Swapping side chains on a minibinder for FliW

The starting design was an 89-residue minibinder set against the flagellar assembly factor FliW from Nocardioides. Nothing here rests on binding measurements: every structure and every effect is a prediction.

Target sequence: MQLAHPTTVETATPERADSSTAGIPVLEMVQPLAGFPDDRRFALARLDDTGLVCDLRSLDDPNLSFVVVPPASFFADYSPEIDESVTAELGIEDESDLLALVVVTLGDTPDSATANLLAPVLVNHRTQRAGQYLLADLDLPMRAPLSSASTS

Starting binder: NDREIIDENGENLTPKEFKKVFLLLEFKQLINNFRAERKKIEGKGKKALKKLKKKYRKKMRKLMKKMKKYATESDKERLIFMFEEDMKQ

In silico complex, binder last:
């Protein structure tokens, strides 16, 4: 009496059921995005299998979404120091809790897209607490071209 | 105490992966443009909307053709699903 044998095909759950980051984690914004104080819950969905580009969509306002990318893949030098008050607010207990994302502004064409390196969205991916934090004391660009990162 | 915020394996992207990134951004631009044009024709009737949707389905097919070399079938299926959700307006 062998059950229908789910050879892992269409089951979108083949990998270890991650702790809630399974493709569509929901982030709680303990520090909201600038300009959007009432948008506190965002779904983070990958646009590709590896998460090179993601969509951050408000569950509080279905018309609001942002493109975000992991900055390390595009900006090798990007490793800003994070104040302990921020890590405490996010409940970061270990370096592996922290995920950084940056908001991408799409220009008139894809190759004119820029990333806001000055105000990352920091995520505790273990607990899904997140916030946007302006790193005002660091000399970081608000509009870093994604295309300038692609070749050197 | 010094903490780096980069924890997703700061791996360098290959040229093929960079090309995929820009095609993914092209997809988001396509969606944004569709939504903006849909708003401009709001209230102009079903014929205008149908014509607009046909225009963007053609653009989407062209984009998916560009993606064949750079993206997996799963990547493409994900984008097609997202596009069709927007088309349901």

Helix 1 of the binder supplied much of the interface. Its F18, V21, F22, L24 and L25 covered a largely nonpolar target surface that included L47, L52, V53, F74, L106 and P110, while its K20 and K28 formed salt bridges with target D48 and D55. Helix 3 lay against target L47, D48 and D49. Each mutant was compared with the template, meaning the best design up to that point.

1. The swaps I5V, E8N and D75P together ranked far worse than the starting template. The mutant could not be placed reliably on the target. Binder I5 and E8 had made little contact, whereas D75 had rested against target D48 and hydrogen-bonded to the backbone of D49. Proline cannot make that side-chain bond and may have distorted helix 3, though its effect was not isolated.

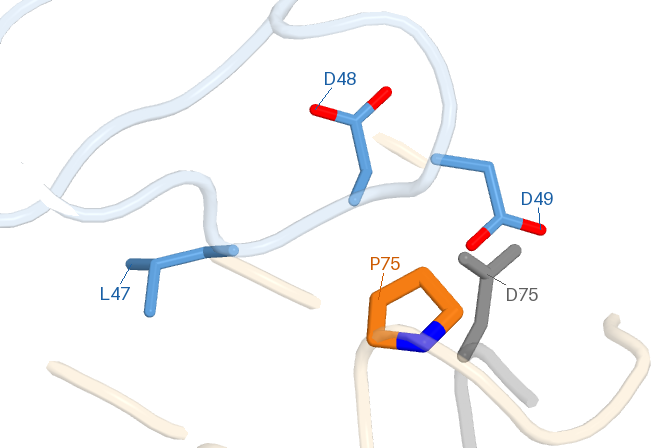
The D75P swap beside target L47, D48 and D49, with the old side chain in gray, the new one in orange and the target residues in blue. Each close-up shows one of several predicted models, with close polar atoms joined by dashes; only those that persist from model to model count as bonds in the text.

2. E26D left predicted affinity essentially unchanged, and the template stayed. Aspartate kept the negative charge on a shorter side chain and still lay against target P110, so the extra reach of glutamate seemed unnecessary.

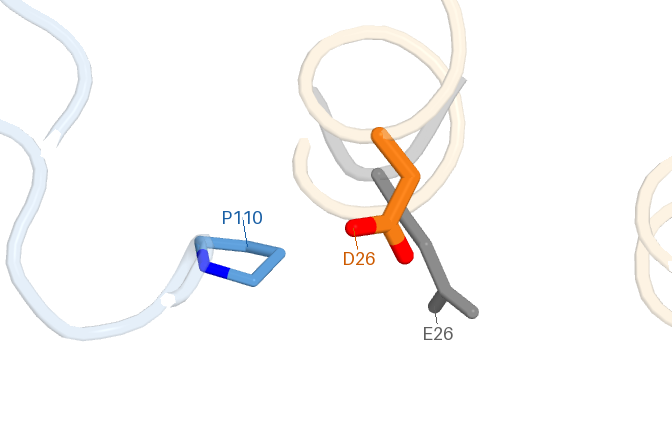
The E26D swap beside target P110.

3. For V21K, R35L and D75N, the predicted effect was strongly negative. No dependable binding arrangement emerged. Binder V21 had nestled among target L52, V53 and F74, and burying a charged lysine there was a plausible cause. The other swaps, near target R57 and D49, may also have contributed.

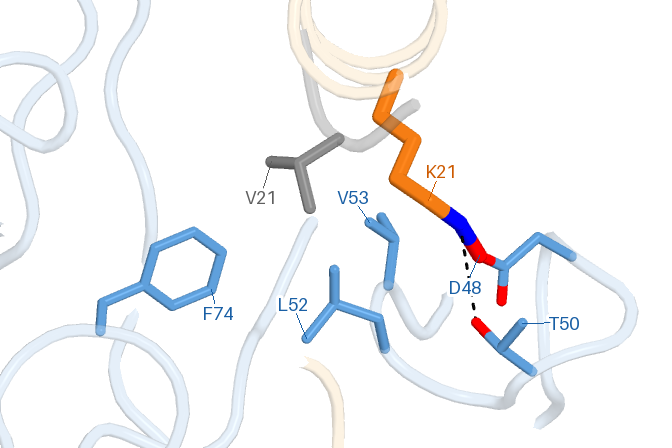
The V21K swap with target L52, V53 and F74.

4. The S74K mutant ranked about level with the template and was not kept. Serine had hydrogen-bonded to target D49, which lysine only grazed despite its opposite charge. Binder E26 also lost its contact with target P110, suggesting that neither interaction was essential.

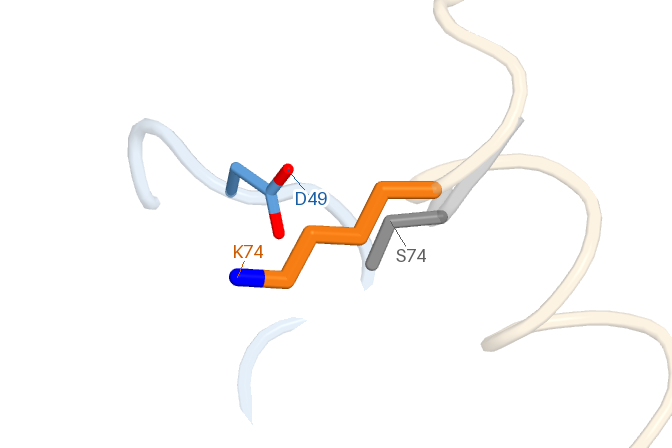
The S74K swap beside target D49.

5. Combining E8L, K28I and R78L made no clear difference to predicted affinity, so the template stood. Binder positions 28 and 78 gave up their salt bridges to target D55 and D49 but stayed against L47. The binder shifted, its L8 met target Y78, P80 and A100, and its R3 paired with target E81 and D83. Gains and losses may have cancelled.

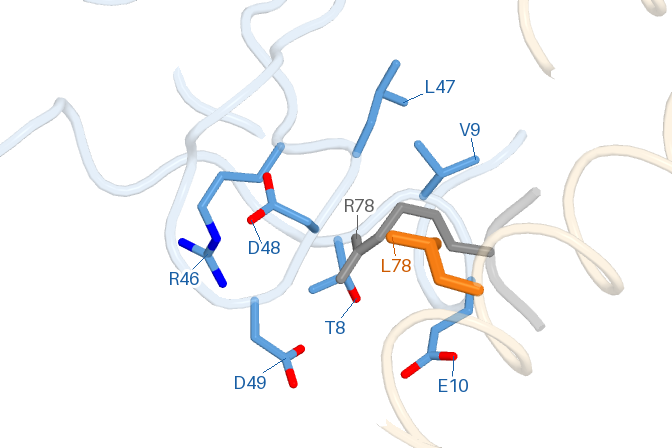
The R78L swap with target R46, L47, D48 and D49.

6. With E8Y, F18V and R78Y, the binder was predicted to bind more weakly. In an altered pose, its Y8 reached target L52, P70 and S73, but the small V18 held none of the contacts that phenylalanine had made with target F74, A149 and S150. Binder Y78 touched target L47 without the old salt bridge to D49, and binder L79 left L47. The cost could not be assigned to one swap.

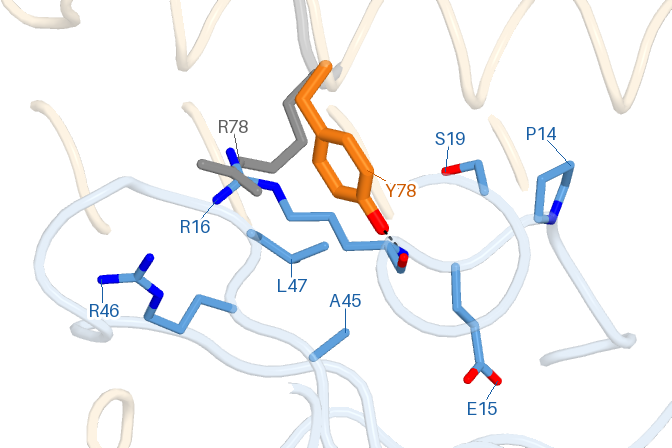
The R78Y swap with target R16, R46 and L47.

7. Predicted affinity rose with Q29K, and this mutant became the template. Glutamine had only brushed target L106, G107 and D108, whereas lysine hydrogen-bonded to the backbone of G107. A long side chain tipped with a positive charge suits an exposed backbone carbonyl, which probably explained the gain. Binder E26 again parted from target P110.

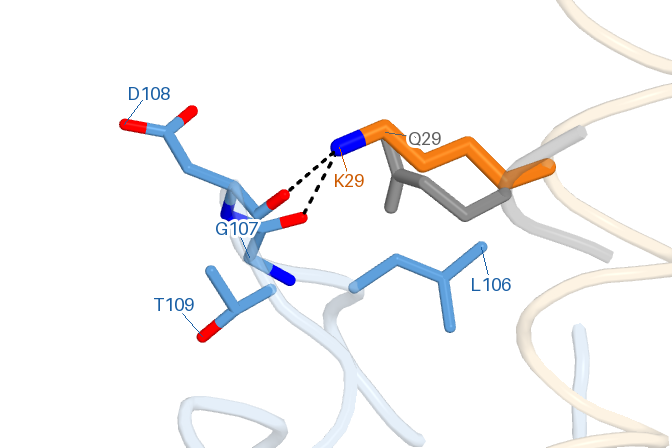
The Q29K swap with target L106, G107, D108 and T109.

8. K20Y alone was expected to hurt binding severely. Lysine had lain against target D48 and formed a salt bridge with it, and with tyrosine the binder had no trustworthy placement. This single swap showed that position 20 was sensitive, although either the lost charge or the bulky ring could have been responsible.

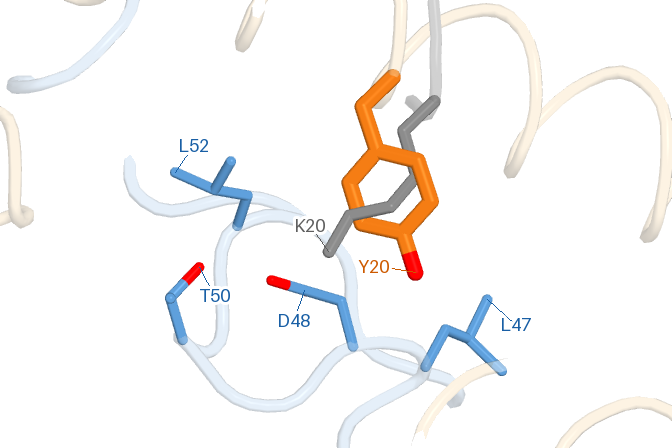
The K20Y swap with target L47, D48, T50 and L52.

9. The predicted effect of N1K was neutral, and it was not carried forward. The binder settled somewhat differently, but neither residue at its N terminus made lasting contact with the target, so the added charge had no evident partner.

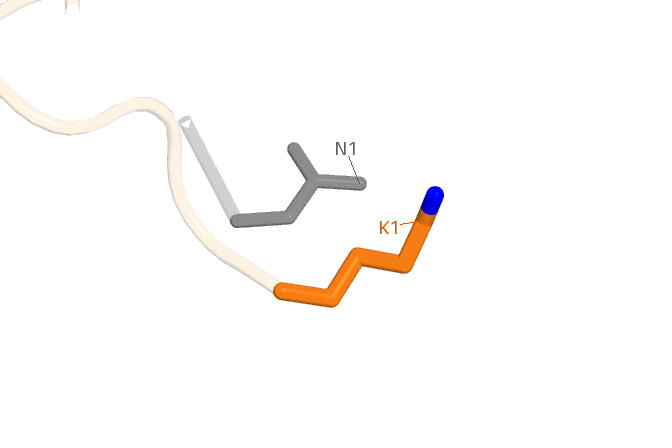
The N1K swap, with the old binder laid onto the new pose and no target residue near enough to draw.

10. A mutant carrying L13N, F18W and V21L ranked far worse. Binder position 13 let go of target S73 and F74. The larger W18 and L21 both still reached target F74, but the pose moved and position 21 no longer met target L52. Losing a nonpolar loop contact while adding bulk to the helix may have spoiled the fit.

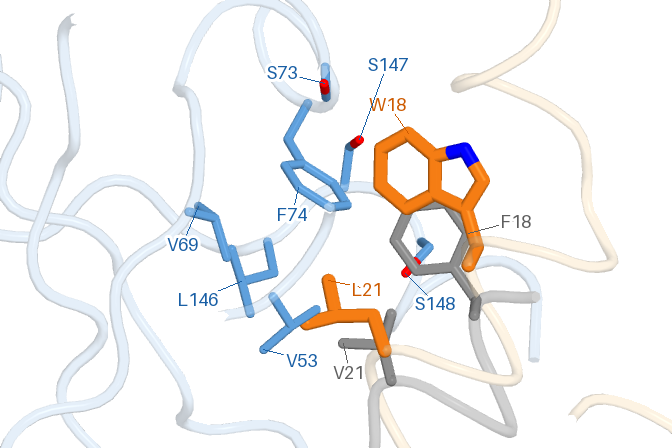
The F18W and V21L swaps with target V53, F74, L146 and S147.

11. I5T, R35V and R78G gave a binder predicted to bind more tightly, and all three entered the template. Binder R35 and R78 had sat near target R57 and R46, so removing them plausibly eased repulsion, even at the price of the salt bridge to target D49. The binder repositioned, with its V35 against target N63, its R38 hydrogen-bonded to N63 and its D75 paired with target R16. Binder T5 made no lasting contact. No swap could be credited alone.

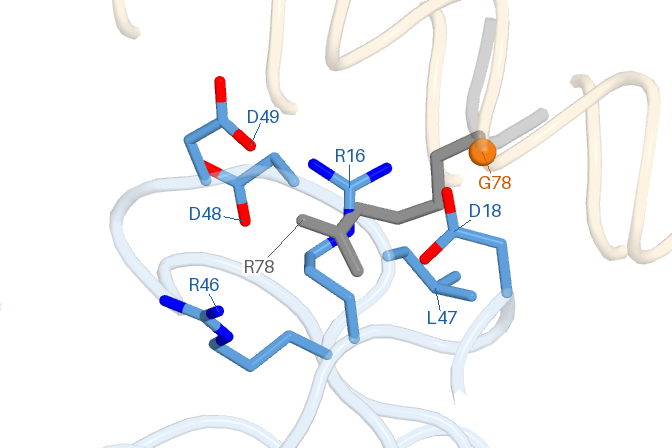
The R78G swap with target R16, D18, R46, L47, D48 and D49.

12. Together, F18R, L25F and D75E had a positive predicted effect and were carried forward. Leucine at binder position 25 had met only target L106, whereas phenylalanine reached V53, V67, V104, L106, A113 and L146. Filling this nonpolar pocket was the likeliest source of the gain, though it was not tested separately. Binder R18 merely skimmed target S148, and binder E75 kept the bond to the target D49 backbone but lost the pairing with R16.

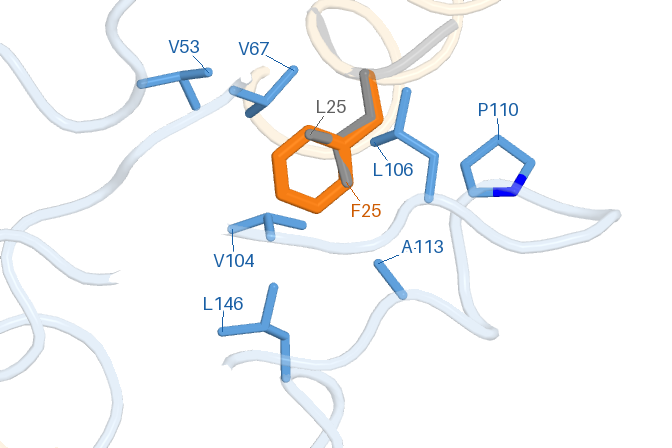
The L25F swap with target V53, V67, V104, L106, A113 and L146.

13. With L24R, G78E and F81D, predicted affinity fell sharply. The mutant found no convincing position on the target. Binder L24 had rested on target L47, D48 and V53, a partly nonpolar site where arginine may have fitted poorly. Binder F81 had lain against target D18, which an aspartate could repel. Any of the new charges might have done the damage.

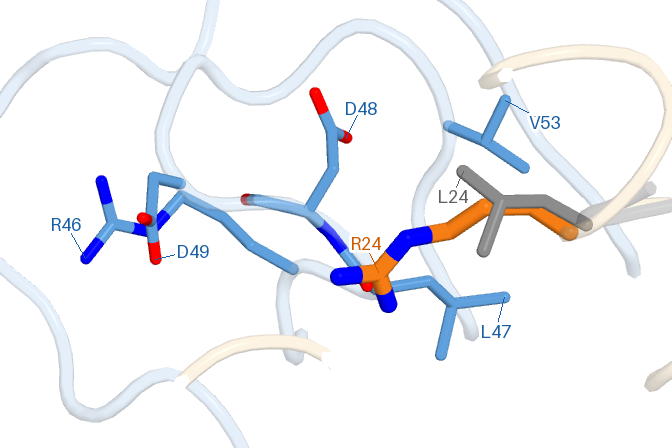
The L24R swap, with the mutant laid onto the earlier design's pose, beside target L47, D48 and V53.

14. The E17V, K28N and F81D mutant was predicted to bind much more weakly. Binder N28 stayed against target V67, but traded the salt bridge with D55 for a hydrogen bond and no longer reached L47. Binder V17 scarcely met target L52, and binder D81 left target D18. As the pose changed, binder N32 bonded to target S65, but binder K20 lost its salt bridge to target D48. These scattered losses probably added up.

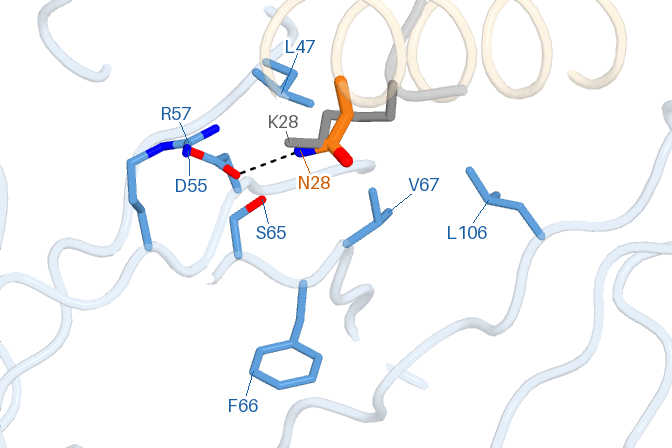
The K28N swap with target L47, D55, R57, S65 and V67.

15. F22Q, E75K and F81L ranked far worse than the template. No reliable complex was modelled, so the contacts could not settle why. Both phenylalanines had touched the target, binder F22 at P110 and binder F81 at D18. Lysine at position 75 might have seemed a good match for target D48 and D49, but any such attraction did not rescue the combination.

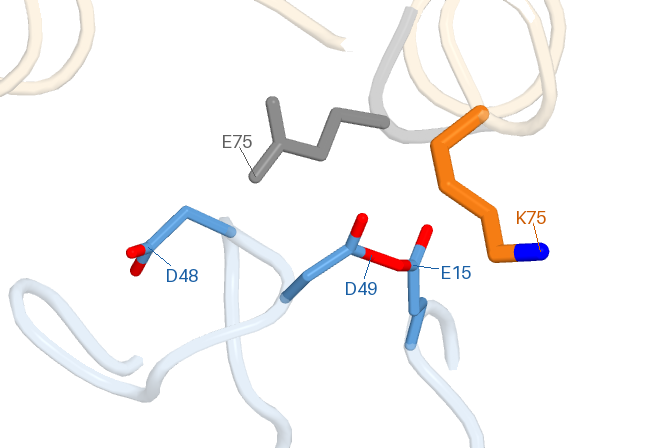
The E75K swap, with the mutant laid onto the earlier design's pose, beside target E15, D48 and D49.

The best design overall was mutant 12, carrying I5T, F18R, L25F, Q29K, R35V, D75E and R78G. It ranked far better than the start, and its interface was predicted with confidence.

Final binder: NDRETIDENGENLTPKERKKVFLLFEFKKLINNFVAERKKIEGKGKKALKKLKKKYRKKMRKLMKKMKKYATESEKEGLIFMFEEDMKQ

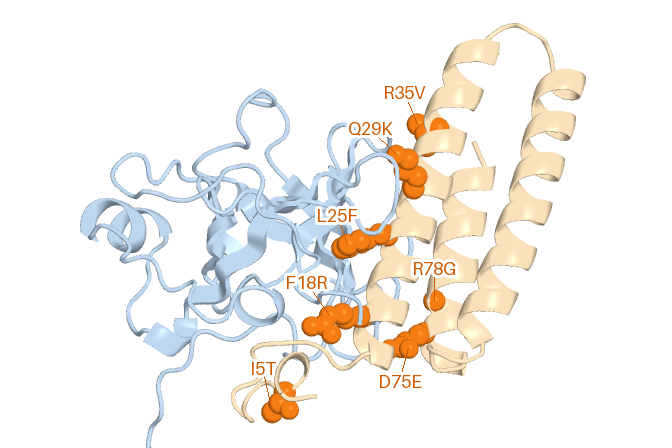
The whole final complex, with the target in pale blue, the binder in pale orange and the side chains that differ from the start as orange spheres.

Against FliW, the predictions favored a nonpolar face on binder helix 1: a compact valine at 21 against target L52, V53 and F74, leucine at 24, and an aromatic ring at 25 in the pocket around target V67, V104 and L106. Binder L13, F22, L79, F81 and M82 extended this surface, while the ring at 18 proved dispensable in a design with F25.

Around that core, they favored lysine at binder position 20 for target D48 and at 29 for the backbone of target G107, the preferences best supported by single swaps. Binder K28 paired with target D55, although isoleucine was tolerated in one combination. Small uncharged residues at 35 and 78 appeared to suit the target's nearby arginines. Position 75 did well as aspartate or glutamate bonded to the target D49 backbone, despite the neighbouring negative charges.

The predictions argued against tyrosine at binder position 20. Less certainly, since these swaps came only in combinations, they also disfavored charge at 21 or 24, extra bulk at 21, polar residues at 13 or 22, a nonacidic residue at 75, and loss of the ring at 81.